The starting design was a 64-residue minibinder that lay against a putative carbohydrate esterase from Dendrobium catenatum, pairing one strand with a target strand and resting its helix on a largely hydrophobic surface alongside. All structures were predicted, and effects on binding were inferred from computed assessments of their interfaces rather than measured.

Target sequence: MLHLLTLLVLLSAATAAQKNSIFLLAGQSNMSGRGGVTGNSWDHFIPPECQPRPDILRLNAGLQWEKAVEPIHADIDVYATCGVGPGMPFAHAVLAAGRVATPVRLVPCAVGATRIREWARGTALYLNLMRRASAAMAEGGKLAAVLWYQGETDTISREDAVAYGGRMKTLVSDLRRDLGDPDLLIIQVCDY

Starting binder sequence: MSDDDGIEVRVELVEPGTIRISIRDLDDDDDDDDDDERRRERELYKGFARKAVARVIDNLRRNR

Backbone model:
Amino acid sequence: MLHLLTLLVLLSAATAAQKNSIFLLAGQSNMSGRGGVTGNSWDHFIPPECQPRPDILRLNAGLQWEKAVEPIHADIDVYATCGVGPGMPFAHAVLAAGRVATPVRLVPCAVGATRIREWARGTALYLNLMRRASAAMAEGGKLAAVLWYQGETDTISREDAVAYGGRMKTLVSDLRRDLGDPDLLIIQVCDY
Amino acid sequence: MSDDDGIEVRVELVEPGTIRISIRDLDDDDDDDDDDERRRERELYKGFARKAVARVIDNLRRNR
Repeated sequence: MLHLLTLLVLLSAATAAQKNSIFLLAGQSNMSGRGGVTGNSWDHFIPPECQPRPDILRLNAGLQWEKAVEPIHADIDVYATCGVGPGMPFAHAVLAAGRVATPVRLVPCAVGATRIREWARGTALYLNLMRRASAAMAEGGKLAAVLWYQGETDTISREDAVAYGGRMKTLVSDLRRDLGDPDLLIIQVCDY
Repeated sequence: MSDDDGIEVRVELVEPGTIRISIRDLDDDDDDDDDDERRRERELYKGFARKAVARVIDNLRRNR
């Protein structure tokens, strides 16, 4: 009796620690990463905060988990040269805080030079985000957050800039509904 | 010690479960070469990551 209760508590704690370790990385070039890129060439410099670690994984284009090595969007944002981005420093900071299950699992989804309306529910980018999220959770993990770093392309025209707030609100609502998580944490990053 | 080195980061709760992190690069000299600008870009990502982590941890603690 007592040993069984102790085991159940340990299993419950381990299960809880595993639920919120998957992070979707979505948006455009600032999310996919251009750090160290000049023209079509990456300088191959990886700062300490971006270095690979065995406890940081990424979902590759083939939907397989592998050790995350910059540029982590290289096989995702394929029409541009990728460099260092915000995903690895974020993962390093999450691990340093010591409050989430390991490994930290990153899901690169960002595509450069895209407007938010190209991410609307039913678009190719939205469907790819859904497919990659589903694959990431296939072994029982749960989304801890979506990181969204996008918007600069929407400043090119007044119509897109004015519509952005409403489009973003709709996207967040659709993501929460389709991912089945009304409390899904959304971290919006913007330059101002 | 958190020194932004000319980067302003604001964190606001837009609605329950949605955090906005606004980043502005304050007053850097435009005479910097490309290598210095790339280093500052990476520091910007670090600053953003630090703030985002604080909000993720707080959200996970509230939902436990």

The binder's second strand and the loop before it, from G17 to I23, made backbone hydrogen bonds along target I186 to Y192. Binder E15 formed a salt bridge with target R176. On the helix, F48, A49, A52, V53 and V56 covered the target surface around P86, F90 and I187, with mostly polar and charged residues toward either end.

The V56A mutant was computed to be unfavorable relative to the starting design, which remained the running best. In the binder helix, V56 had packed against target F23, F90 and L185. With alanine there, the binder could not be placed reliably, suggesting that this hydrophobic patch needed more than a methyl group to fill it.

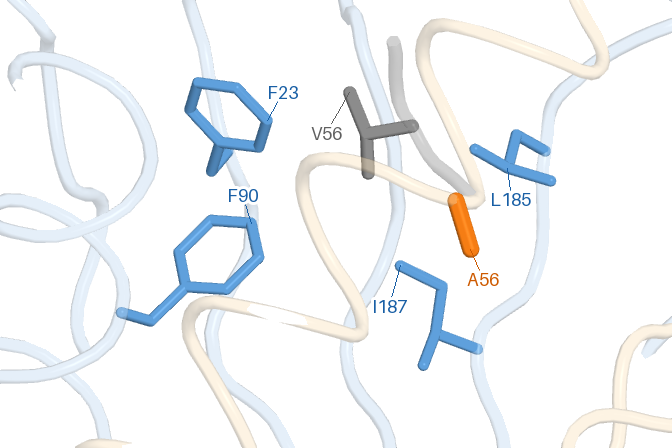
Binder V56A overlaid on the earlier pose near target F23, F90, L185 and I187, with the old side chain gray, the new one orange and target residues blue. In every panel, a dashed line is a polar contact in that particular model; the text goes by what most predictions agree on, which may be fewer bonds.

N59H, near the end of the helix, was computed to be favorable and became the running best. Histidine kept the asparagine's contact with target L185 and added a hydrogen bond to the backbone of target D183, plausibly through its longer reach. Elsewhere, binder R42 gained a salt bridge with target D43, which may also have contributed.

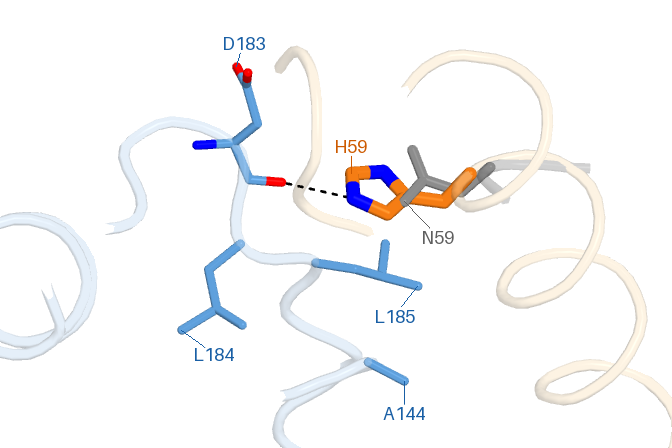
Binder N59H beside target A144, D183, L184 and L185.

A favorable effect was also computed for V53A, which was carried forward with N59H. Valine had contacted F90, A93 and V94 on a target helix, whereas alanine reached only A93 and V94. Salt bridges from binder R42 and K46 were lost too, as was the contact of binder R38 with target G36. These losses did not explain the gain, although a smaller residue may have let the helices fit together more easily.

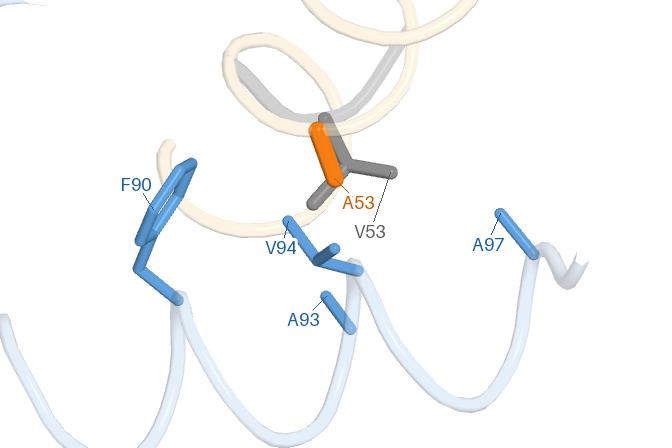
Binder V53A facing target F90, A93, V94 and A97.

I21V/A53N was computed to be unfavorable and was dropped. On the strand, valine preserved the backbone pairing but lost isoleucine's packing against target I187. On the helix, asparagine put a polar amide against nonpolar target F90 and A93. The binder shifted, its A49 and A52 left target F90, and its E15 lost the salt bridge to target R176. Either edit could have been responsible.

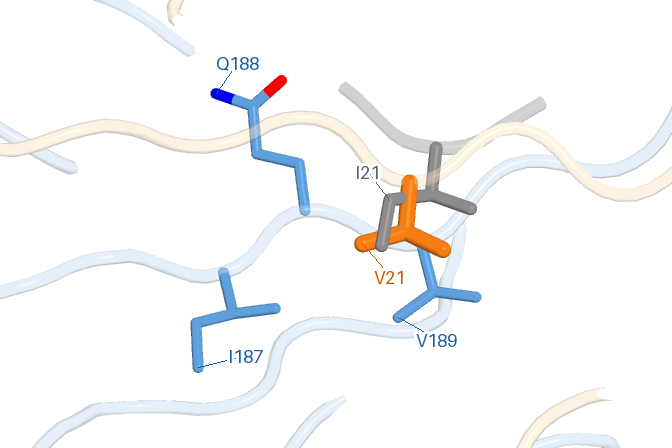
The binder's I21V edit beside target I187, Q188 and V189.

For I23M/V56I, the computed effect was unfavorable, leaving the running best unchanged. Methionine maintained the strand's backbone bonds but gave up packing against target V189. Isoleucine at 56 added target A145 and I187 to valine's contacts, while binder A52 lost target I187 and binder H59 lost its bond to target D183. The extra bulk may have displaced its neighbors, though the two edits were not separated.

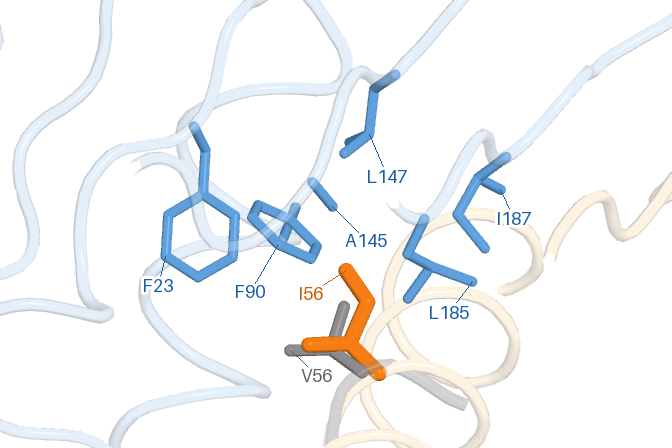
The binder's V56I edit among target F23, F90, A145, L185 and I187.

T18V, on the pairing strand, was computed to be essentially neutral and was not retained. Threonine had hydrogen-bonded to target R176 and rested against Q188. Valine, similar in shape but lacking the hydroxyl, packed against target I186 and Q188, while the backbone of binder P16 picked up a bond to R176. These exchanges may have balanced out.

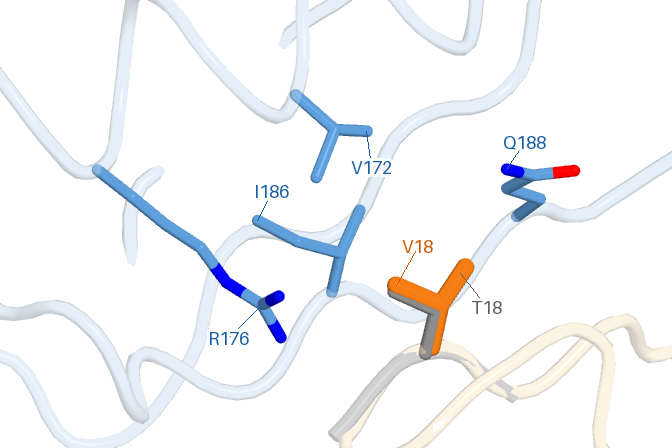
Binder T18V near target V172, R176, I186 and Q188.

A52P was computed to be strongly unfavorable and was discarded. Alanine had fitted against target F90 and I187, and no dependable binding arrangement emerged for the mutant. Proline lacks the amide hydrogen needed for helical hydrogen bonding, so it probably distorted the helix in the middle of its binding face.

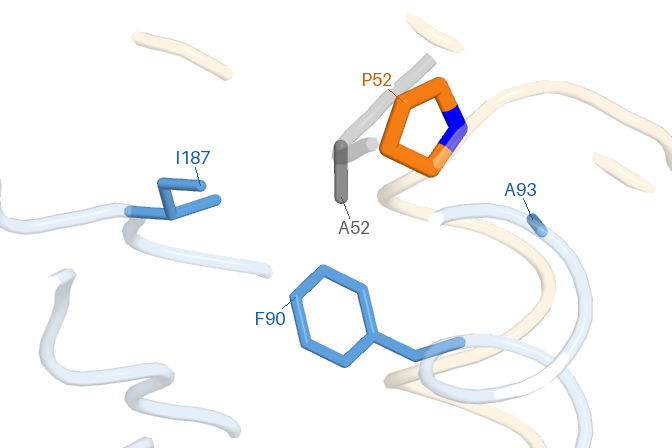
Binder A52P overlaid on the earlier pose near target F90, A93 and I187.

The single edit I21T was computed to be unfavorable and was not kept. Backbone bonds to target Q188 and C190 survived, but packing against I187 disappeared, as it had with valine. Binder E15 and H59 also lost polar contacts, and new ones from binder R38 and Y45 apparently did not compensate. Both replacements at 21 were consistent with a need for isoleucine's nonpolar reach.

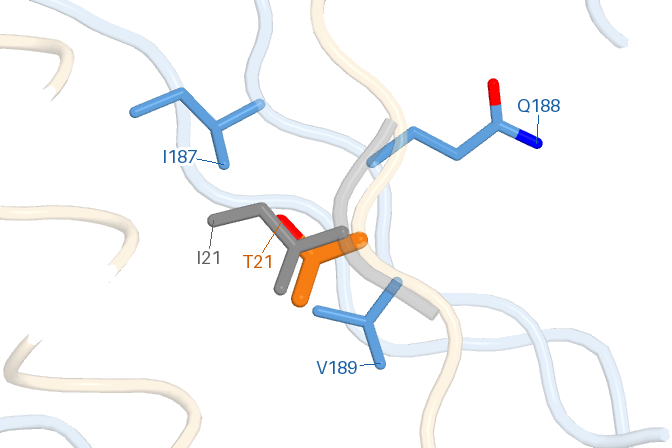
Binder I21T alongside target I187, Q188 and V189.

Little change was computed for K46R, so lysine stayed at this helix position. Arginine remained against target E49 and formed a salt bridge with it, while binder R42 replaced binder R38 as the salt-bridge partner of target D43. Charge pairs at an interface's edge compete with water, which may be why the added one brought no clear benefit.

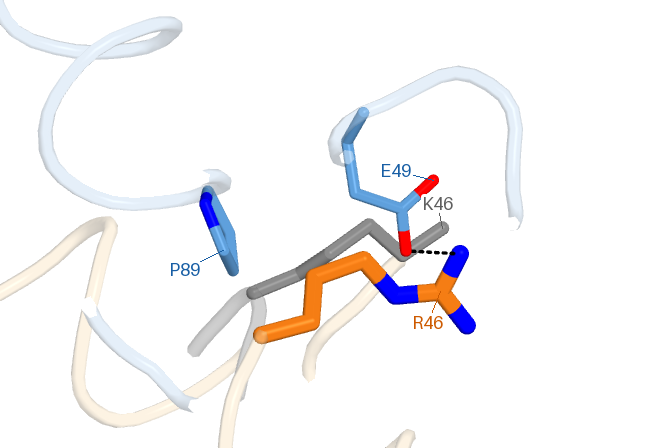
Binder K46R near target E49 and P89.

The V56L/I57W mutant was computed to be highly unfavorable and was set aside. V56 had sat against target F23, F90 and L185, and I57 against target A97. Enlarging both helix residues left the binder without a trustworthy placement. Crowding was a plausible cause, but it could not be assigned to either edit alone.

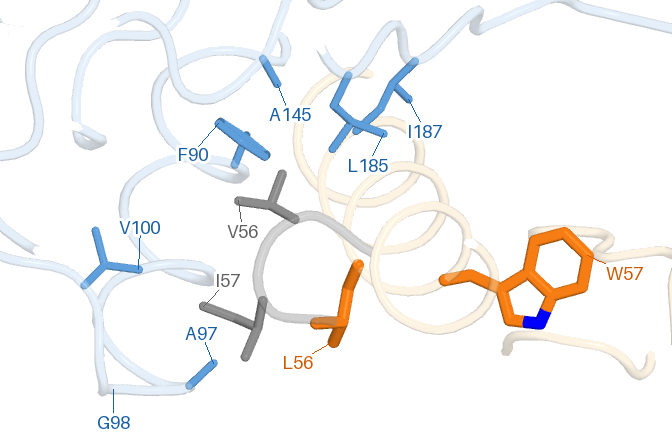
Binder V56L/I57W overlaid on the earlier pose near target F90, A97, V100 and L185.

I23L/R38Q was computed to be favorable, and both edits entered the running best. Unlike methionine, leucine at 23 kept the packing against target V189 as well as the strand pairing. On the helix, R38 had formed a salt bridge with target D43 and contacted F45; the shorter, neutral glutamine lay against target G36 instead. Binder Y45 also gained a hydrogen bond to target N30 and packing against Y149. The benefit could have come from either edit or both.

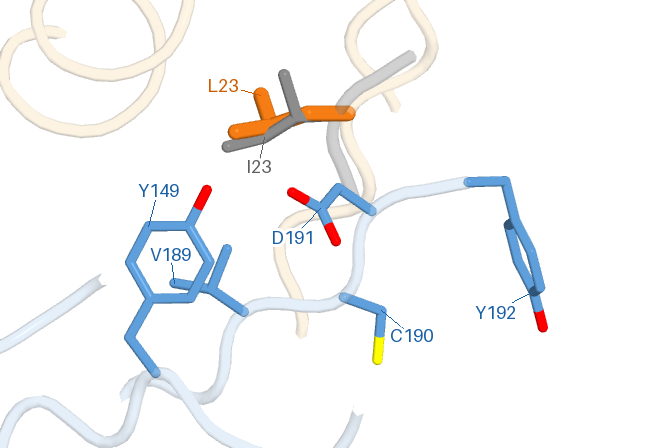
The binder's I23L edit beside target Y149, V189, C190 and Y192.

A large unfavorable effect was computed for F48S/A49R, and neither edit was kept. F48 had spanned target P86, L147 and V189, while A49 lay against target P89 and F90. The mutant had no well-defined position on the target. Serine removed a broad hydrophobic surface and arginine put a long, charged side chain where a methyl group had fitted, so either could have unseated the helix.

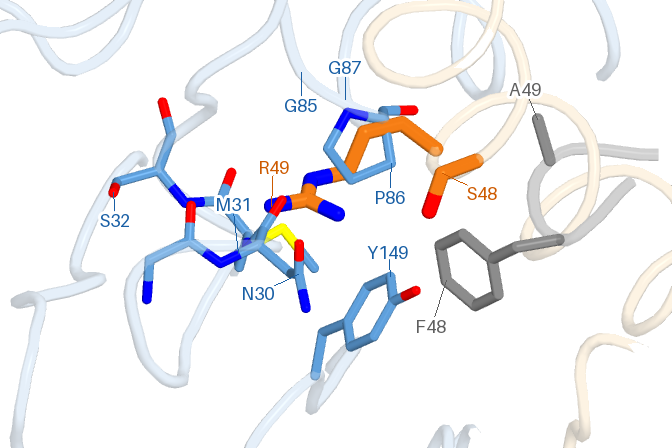
Binder F48S/A49R overlaid on the earlier pose near target N30, M31, G85, P86 and Y149.

Y45R/R55E, both in the helix, was computed to be favorable and became the running best. Arginine at 45 gave up tyrosine's contacts with target N30 and Y149, kept G85 and P86, and added V84. Its flexible chain may have suited this target loop. Residue 55 only grazed target L185 and I187 before and after, although reversing its charge could have affected helix stability or longer-range electrostatics. Neither edit was tested alone.

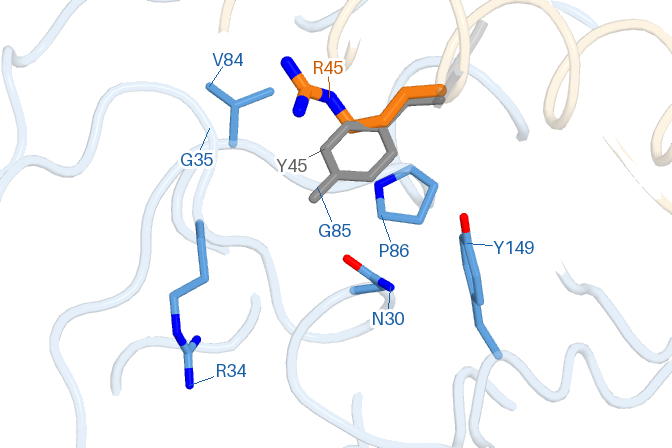
The binder's Y45R edit near target N30, V84, G85, P86 and Y149.

F48M was computed to be markedly unfavorable, and phenylalanine was retained. Methionine still touched target P86 and V189 but no longer reached L147. Hydrophobicity alone therefore seemed insufficient at this helix position, where the broad, rigid ring probably filled space that a slender chain could not.

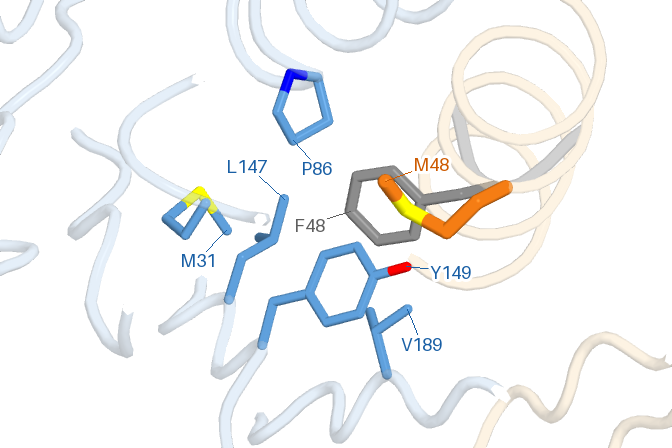
Binder F48M among target M31, P86, L147, Y149 and V189.

F48M/A52S was likewise computed to be strongly unfavorable and was dropped. The original residues had together covered target P86, F90, L147, I187 and V189, and the mutant yielded no reliable complex. Because F48M alone had still given a defined pose, placing serine's hydroxyl against nonpolar F90 and I187 may have added to the disruption.

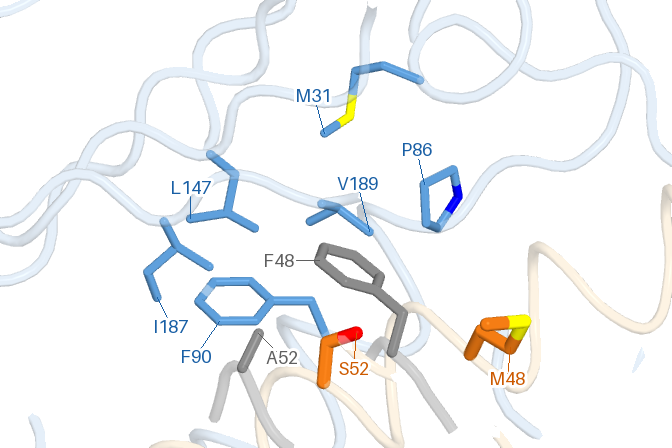
Binder F48M/A52S overlaid on the earlier pose near target P86, F90, L147, I187 and V189.

The computed effect of R42F was unfavorable, so the running best kept arginine. From the early part of the helix, R42 had packed against target P47 and formed a salt bridge with E49. Phenylalanine touched both residues but could not pair with the carboxylate, which likely made it a poorer match for this acidic loop.

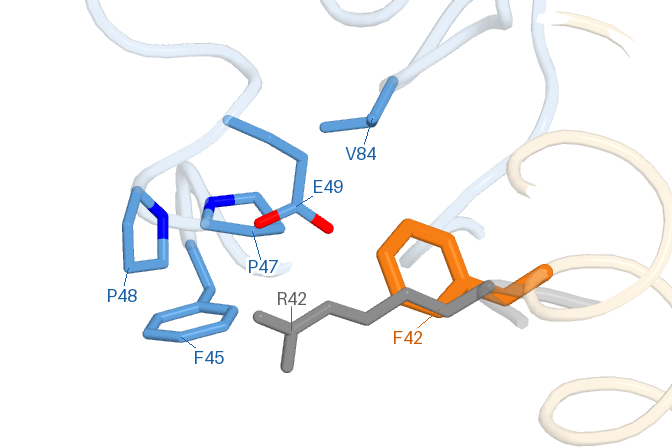
Binder R42F beside target F45, P47, P48 and E49.

P16K, in the loop before the pairing strand, was computed to be about neutral and was not adopted. Proline had made only glancing contact with target R176, and lysine merely brushed R176 and D183. The side chain appeared too peripheral for this exchange to matter.

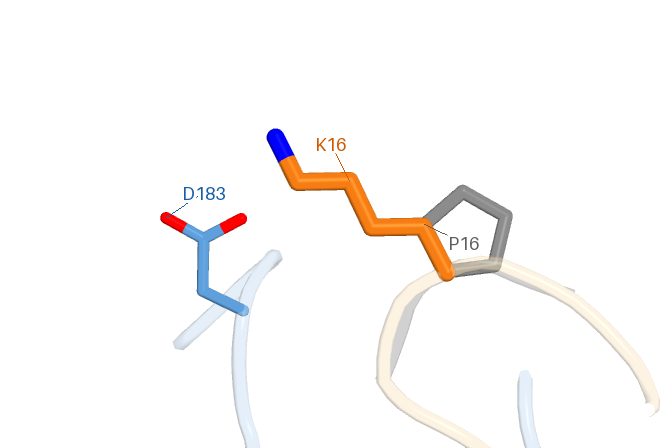
Binder P16K near target D183.

The best design overall carried I23L/R38Q/Y45R/V53A/R55E/N59H. It was computed to be far more favorable than the starting design, and its interface was predicted with confidence.

Final binder sequence: MSDDDGIEVRVELVEPGTIRISLRDLDDDDDDDDDDEQRRERELRKGFARKAAAEVIDHLRRNR

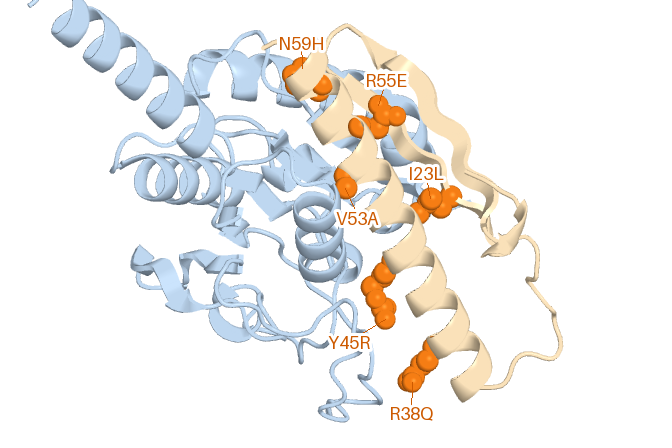
The final complex, with the target pale blue, the binder pale orange and side chains that differ from the start as orange spheres.

Taken together, the predictions favored a binder that paired its strand with target I186 to Y192 and backed that pairing with branched hydrophobic side chains: I21 against target I187, and leucine or isoleucine at 23 against target V189. On the helix, they favored a close match of sizes, with phenylalanine at 48 reaching target L147, alanines at 49, 52 and 53 around target F90, and valine at 56 against target F23, F90 and L185. At the margins, they favored arginine at 42 near target E49 and histidine at 59 against target L185, although the histidine's hydrogen bond was absent from the final model. Binder L23, Q38, R45 and E55 were supported only as members of paired edits, and the exchanges tried at 16, 18 and 46 mattered little.

The predictions argued against shortening binder I21 or V56, removing the ring at 48 or the charge at 42, and placing proline within the helix. With less certainty, because the edits came in pairs, they also disfavored enlarging 56 and 57 or putting polar side chains at the small helix positions facing target F90.